# Varying a minibinder against a MerR-type protein

The starting design was a 64-residue minibinder that laid two helices against its target, an HTH merR-type domain-containing protein from Cyanophyceae.

Target: MLQVGEVSRKLGLNPQTLYFYERIGLIPSPLRTEAGYRLFSQEDVDRLAFITQTKAMGLSLDDIREILAAKDGKFPACQAVHDSLLKKARMIEETIQQLQILHDELLPLIDHCRQHIECQDCPNSQESCADTDDPRHGFHQSCSAWQGRTEMSSEIKQ

Starting design: SKEEKEEVFLRVLERSKQKTIAEYRRILREGPGSRRAKRRLRQIRRKLRLMEELKAKLLEWFIN

In silico complex, binder last:
Amino acid sequence: MLQVGEVSRKLGLNPQTLYFYERIGLIPSPLRTEAGYRLFSQEDVDRLAFITQTKAMGLSLDDIREILAAKDGKFPACQAVHDSLLKKARMIEETIQQLQILHDELLPLIDHCRQHIECQDCPNSQESCADTDDPRHGFHQSCSAWQGRTEMSSEIKQ
Amino acid sequence: SKEEKEEVFLRVLERSKQKTIAEYRRILREGPGSRRAKRRLRQIRRKLRLMEELKAKLLEWFIN
Repeated sequence: MLQVGEVSRKLGLNPQTLYFYERIGLIPSPLRTEAGYRLFSQEDVDRLAFITQTKAMGLSLDDIREILAAKDGKFPACQAVHDSLLKKARMIEETIQQLQILHDELLPLIDHCRQHIECQDCPNSQESCADTDDPRHGFHQSCSAWQGRTEMSSEIKQ
Repeated sequence: SKEEKEEVFLRVLERSKQKTIAEYRRILREGPGSRRAKRRLRQIRRKLRLMEELKAKLLEWFIN
């Protein structure tokens, strides 16, 4: 059993943070001495270490509360609906991530092709690319640099 | 059950990871050249590395 000062030194947490975690329910209220001082068990210390490490990873206090509720056996009443929605959300998040990776990889290729269009594919060097551009059927077939990128697009679709 | 606890832990960790990656991508779009942006990118990479390195250890304690 450790008092606040010992826990604070061991975990690198100031006492105000410990009091705050108790106040918001991240830890159970610790036992107290007859004089009223808080006593933290090894289990309390391990829980505080978990909170500290997950905070360092960038988890929010709401995230940490959700995780600790599950450890305490306090699952939501509609667990089955929640699990179904979670699976769907994960699938959506994975799709967003892959689309973002693809978007980031396309930007330099688009810029490279634009440079070639401006220099090579413009039939009139007086900026006629802007004047002759019809977005519906512009220079898409005349840009020879794009013909070599079909293989890269197939590799990215993963 | 332990399987239910594991699912919650992994779900929350993945959600936090995706928020962190979104911040990383946002900084890249806004111009990563400043000293402030480079410092934030290093902090984000450290958080993602910690998530990978500590995941198994934290999950082991969490389940047991």

On the binder's first helix, F9 rested on target F50 and I67, while R11 and R15 formed salt bridges at the target's acidic D63/E66 patch. The second helix ran past target M57 and set L58, W61 and F62 around target F50.

All structures and outcomes here are computed predictions, with no experimental testing behind them. Each mutant of the binder was compared with the parent sequence, meaning the best design up to that point.

## Mutant 1

K47→V, L50→I and W61→Q sharply lowered predicted affinity. No reliable pose emerged. W61 had touched target D46, R47, F50 and K71, so losing its broad ring is a plausible cause, though the other mutations may have contributed.

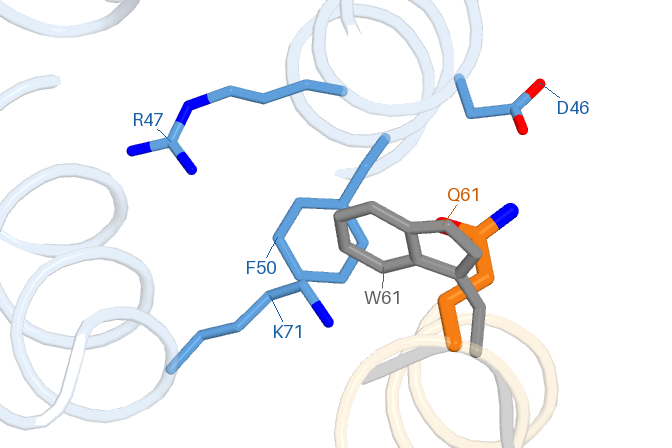
W61→Q overlaid on the parent pose near target D46, R47, F50 and K71, with the old side chain gray, the new one orange and target residues blue. Only one of the repeated predictions is pictured each time, with dashes for its possible hydrogen bonds; a bond that most other predictions lack is treated as absent in the text.

## Mutant 2

K47→N alone was predicted to weaken binding. The lysine had lain against target M57 and G58. Asparagine is shorter and uncharged, but the mutant could not be placed with confidence, leaving the cause unclear.

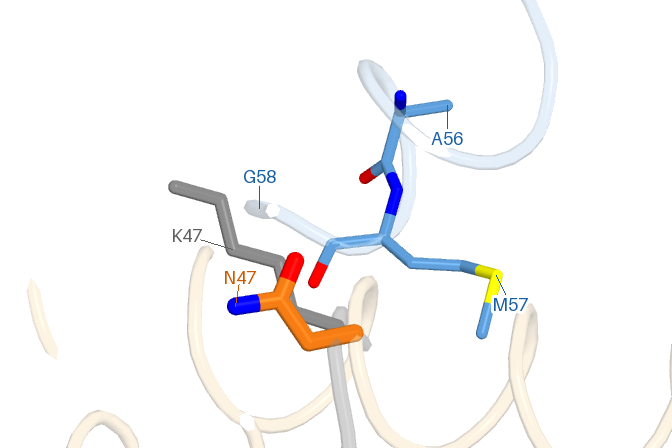
K47→N overlaid on the parent pose, beside target A56, M57 and G58.

## Mutant 3

With T20→Q, predicted affinity rose. The threonine, on the first helix, had made no lasting contact, whereas glutamine hydrogen-bonded to the backbone of target M57. Its extra length probably brought a polar group within reach. Q20 entered the parent sequence.

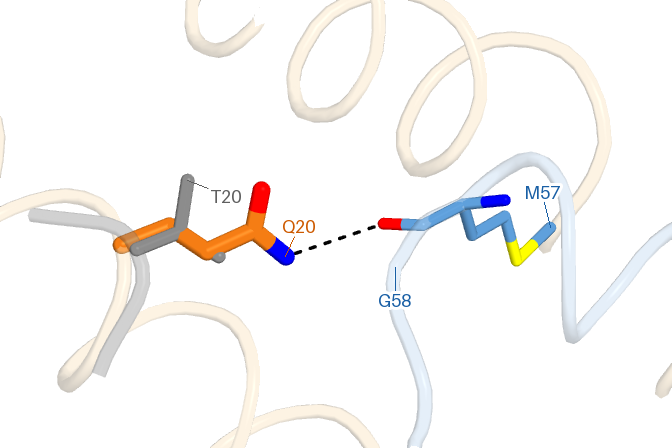
T20→Q beside target M57 and G58.

## Mutant 4

Combining F9→I, L50→F and L58→Q made predicted affinity fall steeply. The pose was uncertain. F9 and L58 had met target F50 from separate helices, so shrinking one and making the other polar may have undermined a shared hydrophobic cluster.

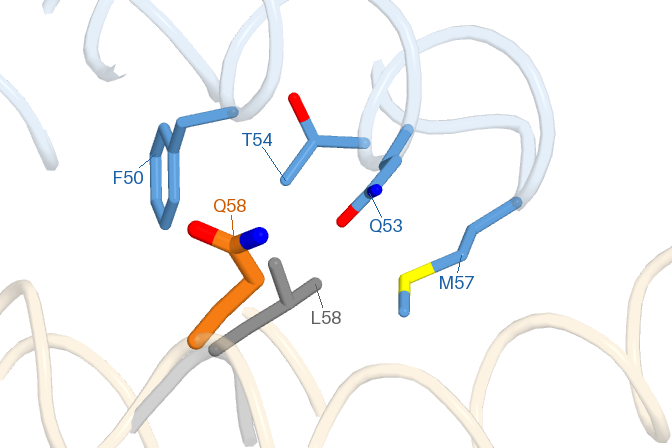
L58→Q overlaid on the parent pose, with target F50, Q53, T54 and M57.

## Mutant 5

K5→L with M51→V was predicted to weaken binding greatly. K5 had leaned on target K71, and M51 on target M57. Shorter, branched side chains might not span those gaps, but there was no dependable pose to check.

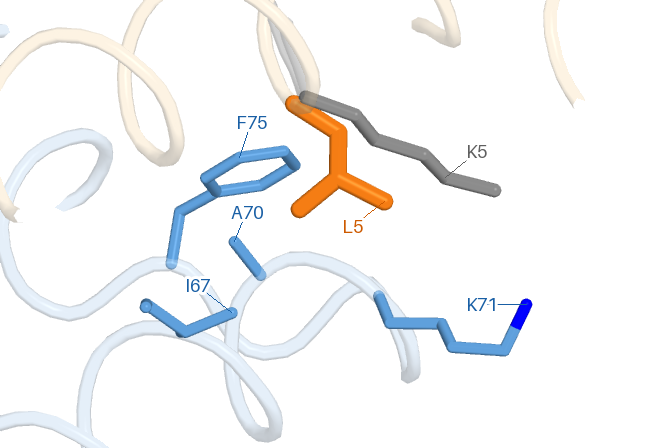
K5→L overlaid on the parent pose, near target I67, A70, K71 and F75.

## Mutant 6

Predicted affinity fell with V12→H. Valine had fitted against target D63, E66 and I67. Histidine added hydrogen bonds to both acids, but the binder shifted: R11 and R15 lost their salt bridges to target E66, and E4 left target F75. The bulkier ring apparently cost more than its new bonds returned.

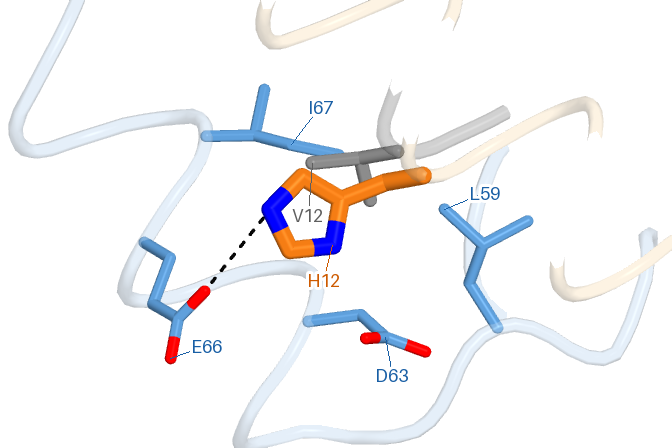
V12→H among target L59, D63, E66 and I67.

## Mutant 7

E4→A together with K47→N was predicted to strengthen binding. A4 still touched target F75, while N47 kept target M57 and lost G58, contacts that do not explain the gain. Since K47→N alone had been unfavorable, its effect may have depended on A4 or Q20, or been outweighed by that of A4. Both mutations were carried forward.

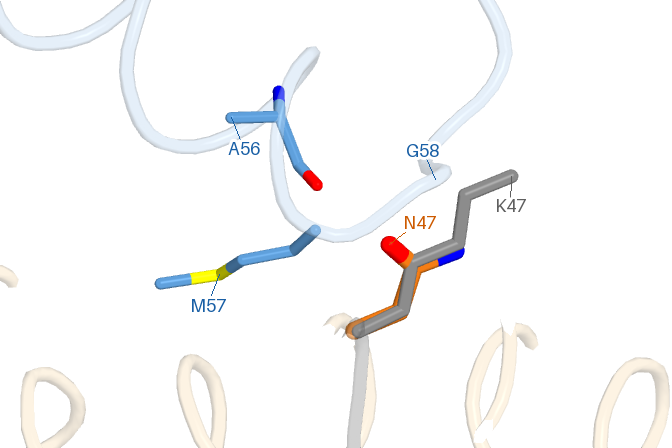
K47→N beside target A56, M57 and G58.

## Mutant 8

S16→R, N47→D and L58→I lowered predicted affinity. The binder adopted a different pose. Position 16 moved from target L59 to M57, position 47 left target M57 and only grazed L99, and position 58 traded target F50, Q53 and M57 for I67 and L85. No single mutation could be blamed for the rearrangement.

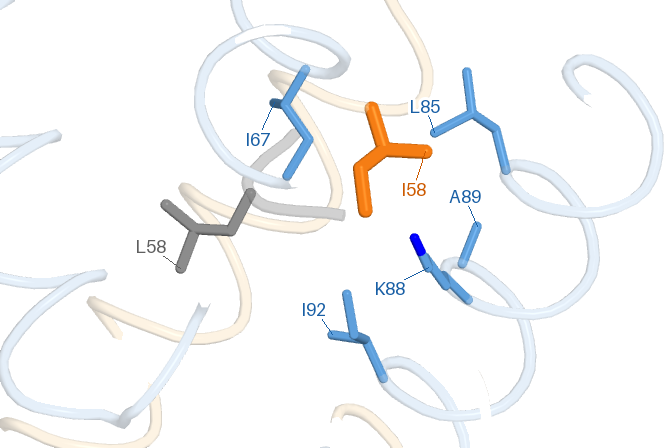
L58→I with the parent overlaid on the new pose, near target I67, L85, K88, A89 and I92.

## Mutant 9

After K5→Y, S16→K and N47→S, predicted affinity dropped far below that of the parent sequence. The original residues had contacted target K71, L59 and M57, respectively. A long, charged lysine may fit poorly beside target L59, although no trustworthy pose was available to show it.

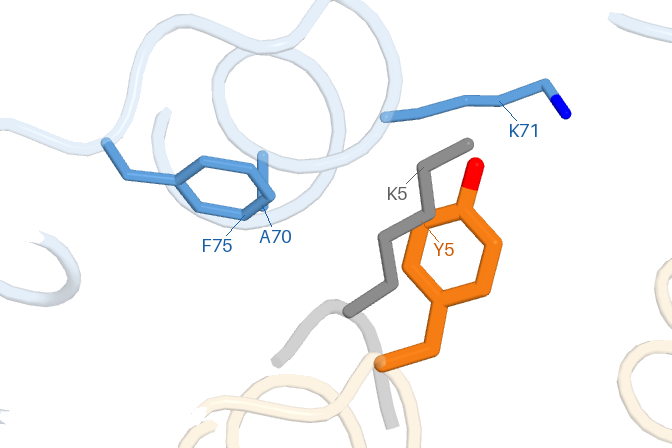
K5→Y overlaid on the parent pose, with target A70, K71 and F75.

## Mutant 10

F9→M, R11→K and M51→Y were predicted to weaken binding substantially. M9 retained target F50 and I67, and Y51 retained target M57, but K11 only brushed target E66, where arginine had formed a salt bridge. The pose shifted, bringing L13 onto target L59 and taking L50 off target A56. Either altered packing or the lost charge pair could have mattered.

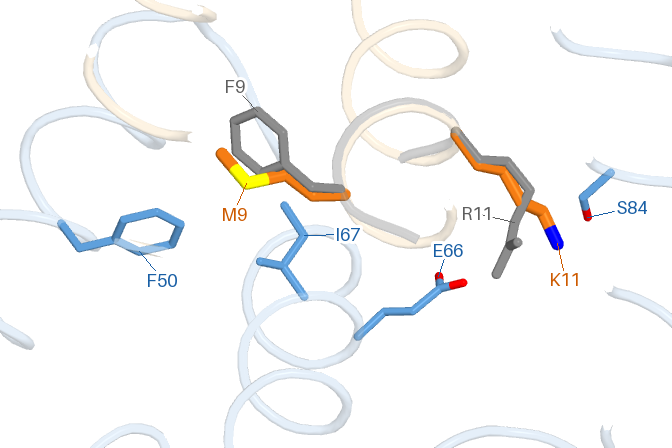
F9→M and R11→K with the parent overlaid on the new pose, near target F50, E66, I67 and S84.

## Mutant 11

The single mutation Q20→S caused a large fall in predicted affinity. The binder had no well-defined placement. Serine, like the original threonine, is probably too short to reach the backbone of target M57, suggesting that this position needed length as well as polarity.

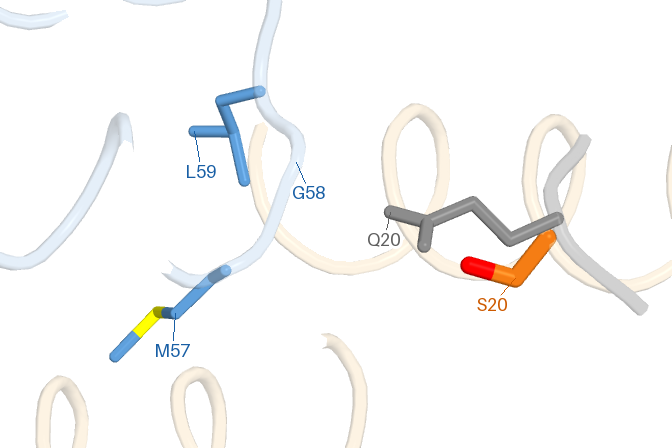
Q20→S overlaid on the parent pose, beside target M57, G58 and L59.

## Mutant 12

Predicted affinity fell sharply with A4→L and N47→E. A4 had touched target F75 and N47 target M57, but their replacements could not be located reliably. An acid at position 47 had also appeared in mutant 8, so negative charge may be unwelcome there, though neither mutant isolated it.

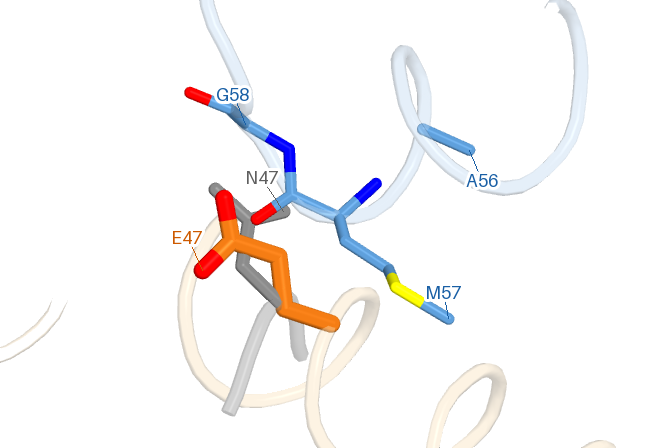
N47→E overlaid on the parent pose, near target A56, M57 and G58.

## Mutant 13

F9→L, S16→K and L50→F gave much weaker predicted binding. No convincing pose was found. The mutations removed an aromatic ring beside target F50 and I67 and added bulk near target L59 and A56. Lost packing and crowding were both possible causes.

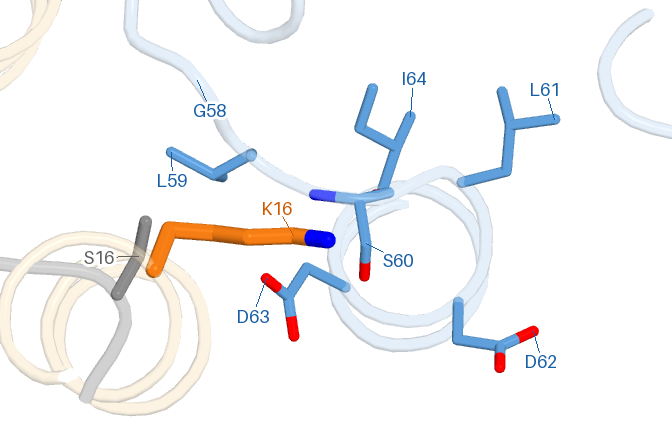
S16→K overlaid on the parent pose, alongside target G58 through I64.

## Mutant 14

A4→L, R11→Q and F62→V raised predicted affinity. L4 reached target V81 as well as F75. Q11 exchanged the salt bridge with target E66 for a hydrogen bond to target S84. V62 kept target F50 and I67 but gave up A70 and K71, including a backbone hydrogen bond.

Elsewhere, K5 gained a hydrogen bond to the backbone of target K71, and E7 gained one to target S84 plus a salt bridge to target K88, while L50 left target A56. The first helix's new polar network may have outweighed the losses. All three mutations joined the parent sequence.

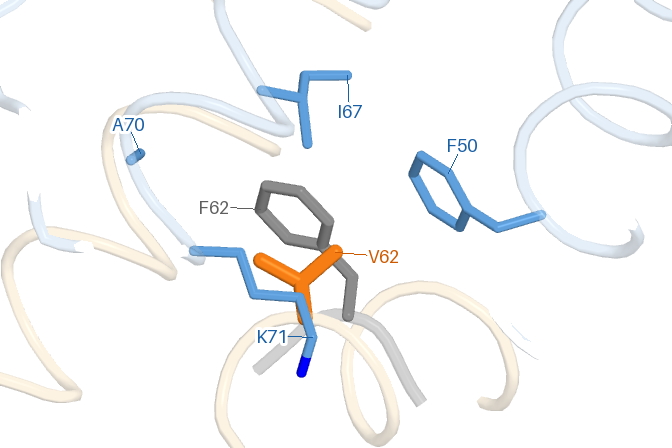
F62→V with target F50, I67, A70 and K71.

## Mutant 15

E7→D, M51→F and V62→L were predicted to weaken binding. D7 lost the links to target S84 and K88, plausibly because aspartate is shorter. F51 touched target L59 as well as M57, and L62 swapped target F50 for packing and a backbone hydrogen bond at K71. L13 gained target L59, but K5 lost its bond to target K71 and V8 left target F75. The new contacts apparently did not compensate.

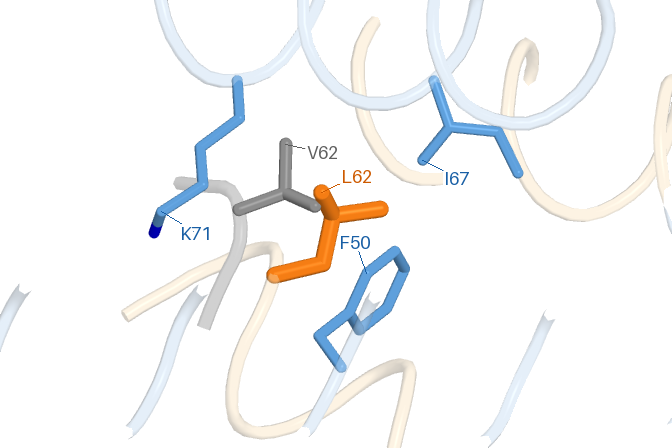
V62→L beside target F50, I67 and K71.

## Mutant 16

L4→A left predicted affinity essentially unchanged. Alanine lost leucine's contacts with target F75 and V81, and V8 also parted from target V81. That packing therefore seemed dispensable, pointing to Q11, V62 or both as the source of mutant 14's gain. The parent sequence kept L4.

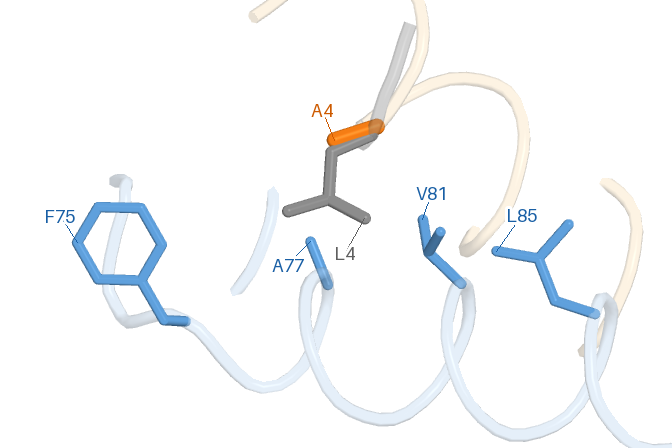
L4→A near target F75, A77, V81 and L85.

## Mutant 17

With Q11→F and K57→Q, predicted affinity stayed about level. F11 lay against target A80, V81 and S84, perhaps offsetting the lost hydrogen bonds from Q11 and E7 to target S84 and V8's lost contacts with target E66 and F75. Position 57 only skimmed target Q53 before and after. Neither mutation was kept.

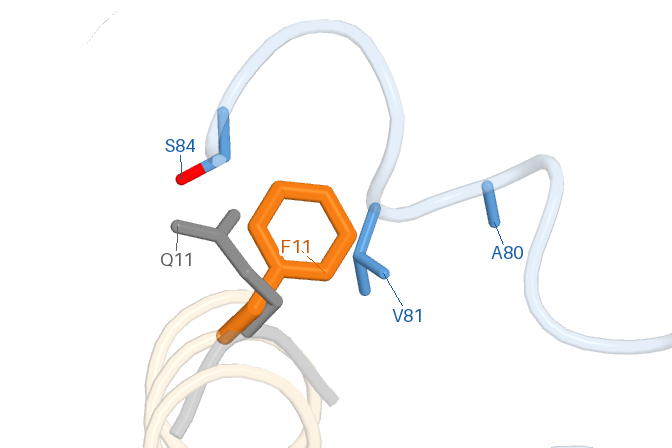
Q11→F beside target A80, V81 and S84.

## The final design and what the target wants

The best design was mutant 14, with far higher predicted affinity than the start and a confidently modelled interface. It carried E4→L, R11→Q, T20→Q, K47→N and F62→V.

Final design: SKELKEEVFLQVLERSKQKQIAEYRRILREGPGSRRAKRRLRQIRRNLRLMEELKAKLLEWVIN

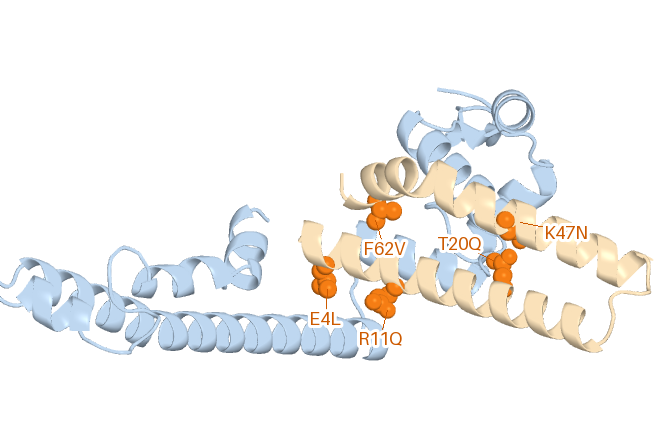
The final complex, with the target pale blue, the binder pale orange and side chains that differ from the start as orange spheres.

The predictions favored a hydrophobic core in which binder F9, L58, W61 and V62 surrounded target F50, with L50, M51 and L54 covering target M57. The clearest single-position preferences were glutamine at binder position 20, long enough to reach the target backbone, and compact valine at 12, beside R15's salt bridges to target D63 and E66.

Less directly, they favored binder K5 bonding to target K71 and E7 reaching target S84 and K88. Binder position 4 accepted alanine or leucine, and position 11 appeared to accept either a hydrogen-bonding or an aromatic side chain.

The predictions argued against short side chains at binder position 20 and histidine at 12. Acids at 47, long basic residues at 16, replacement of F9, and polar substitutes for L58 or W61 also looked best avoided, although these were seen only alongside other mutations.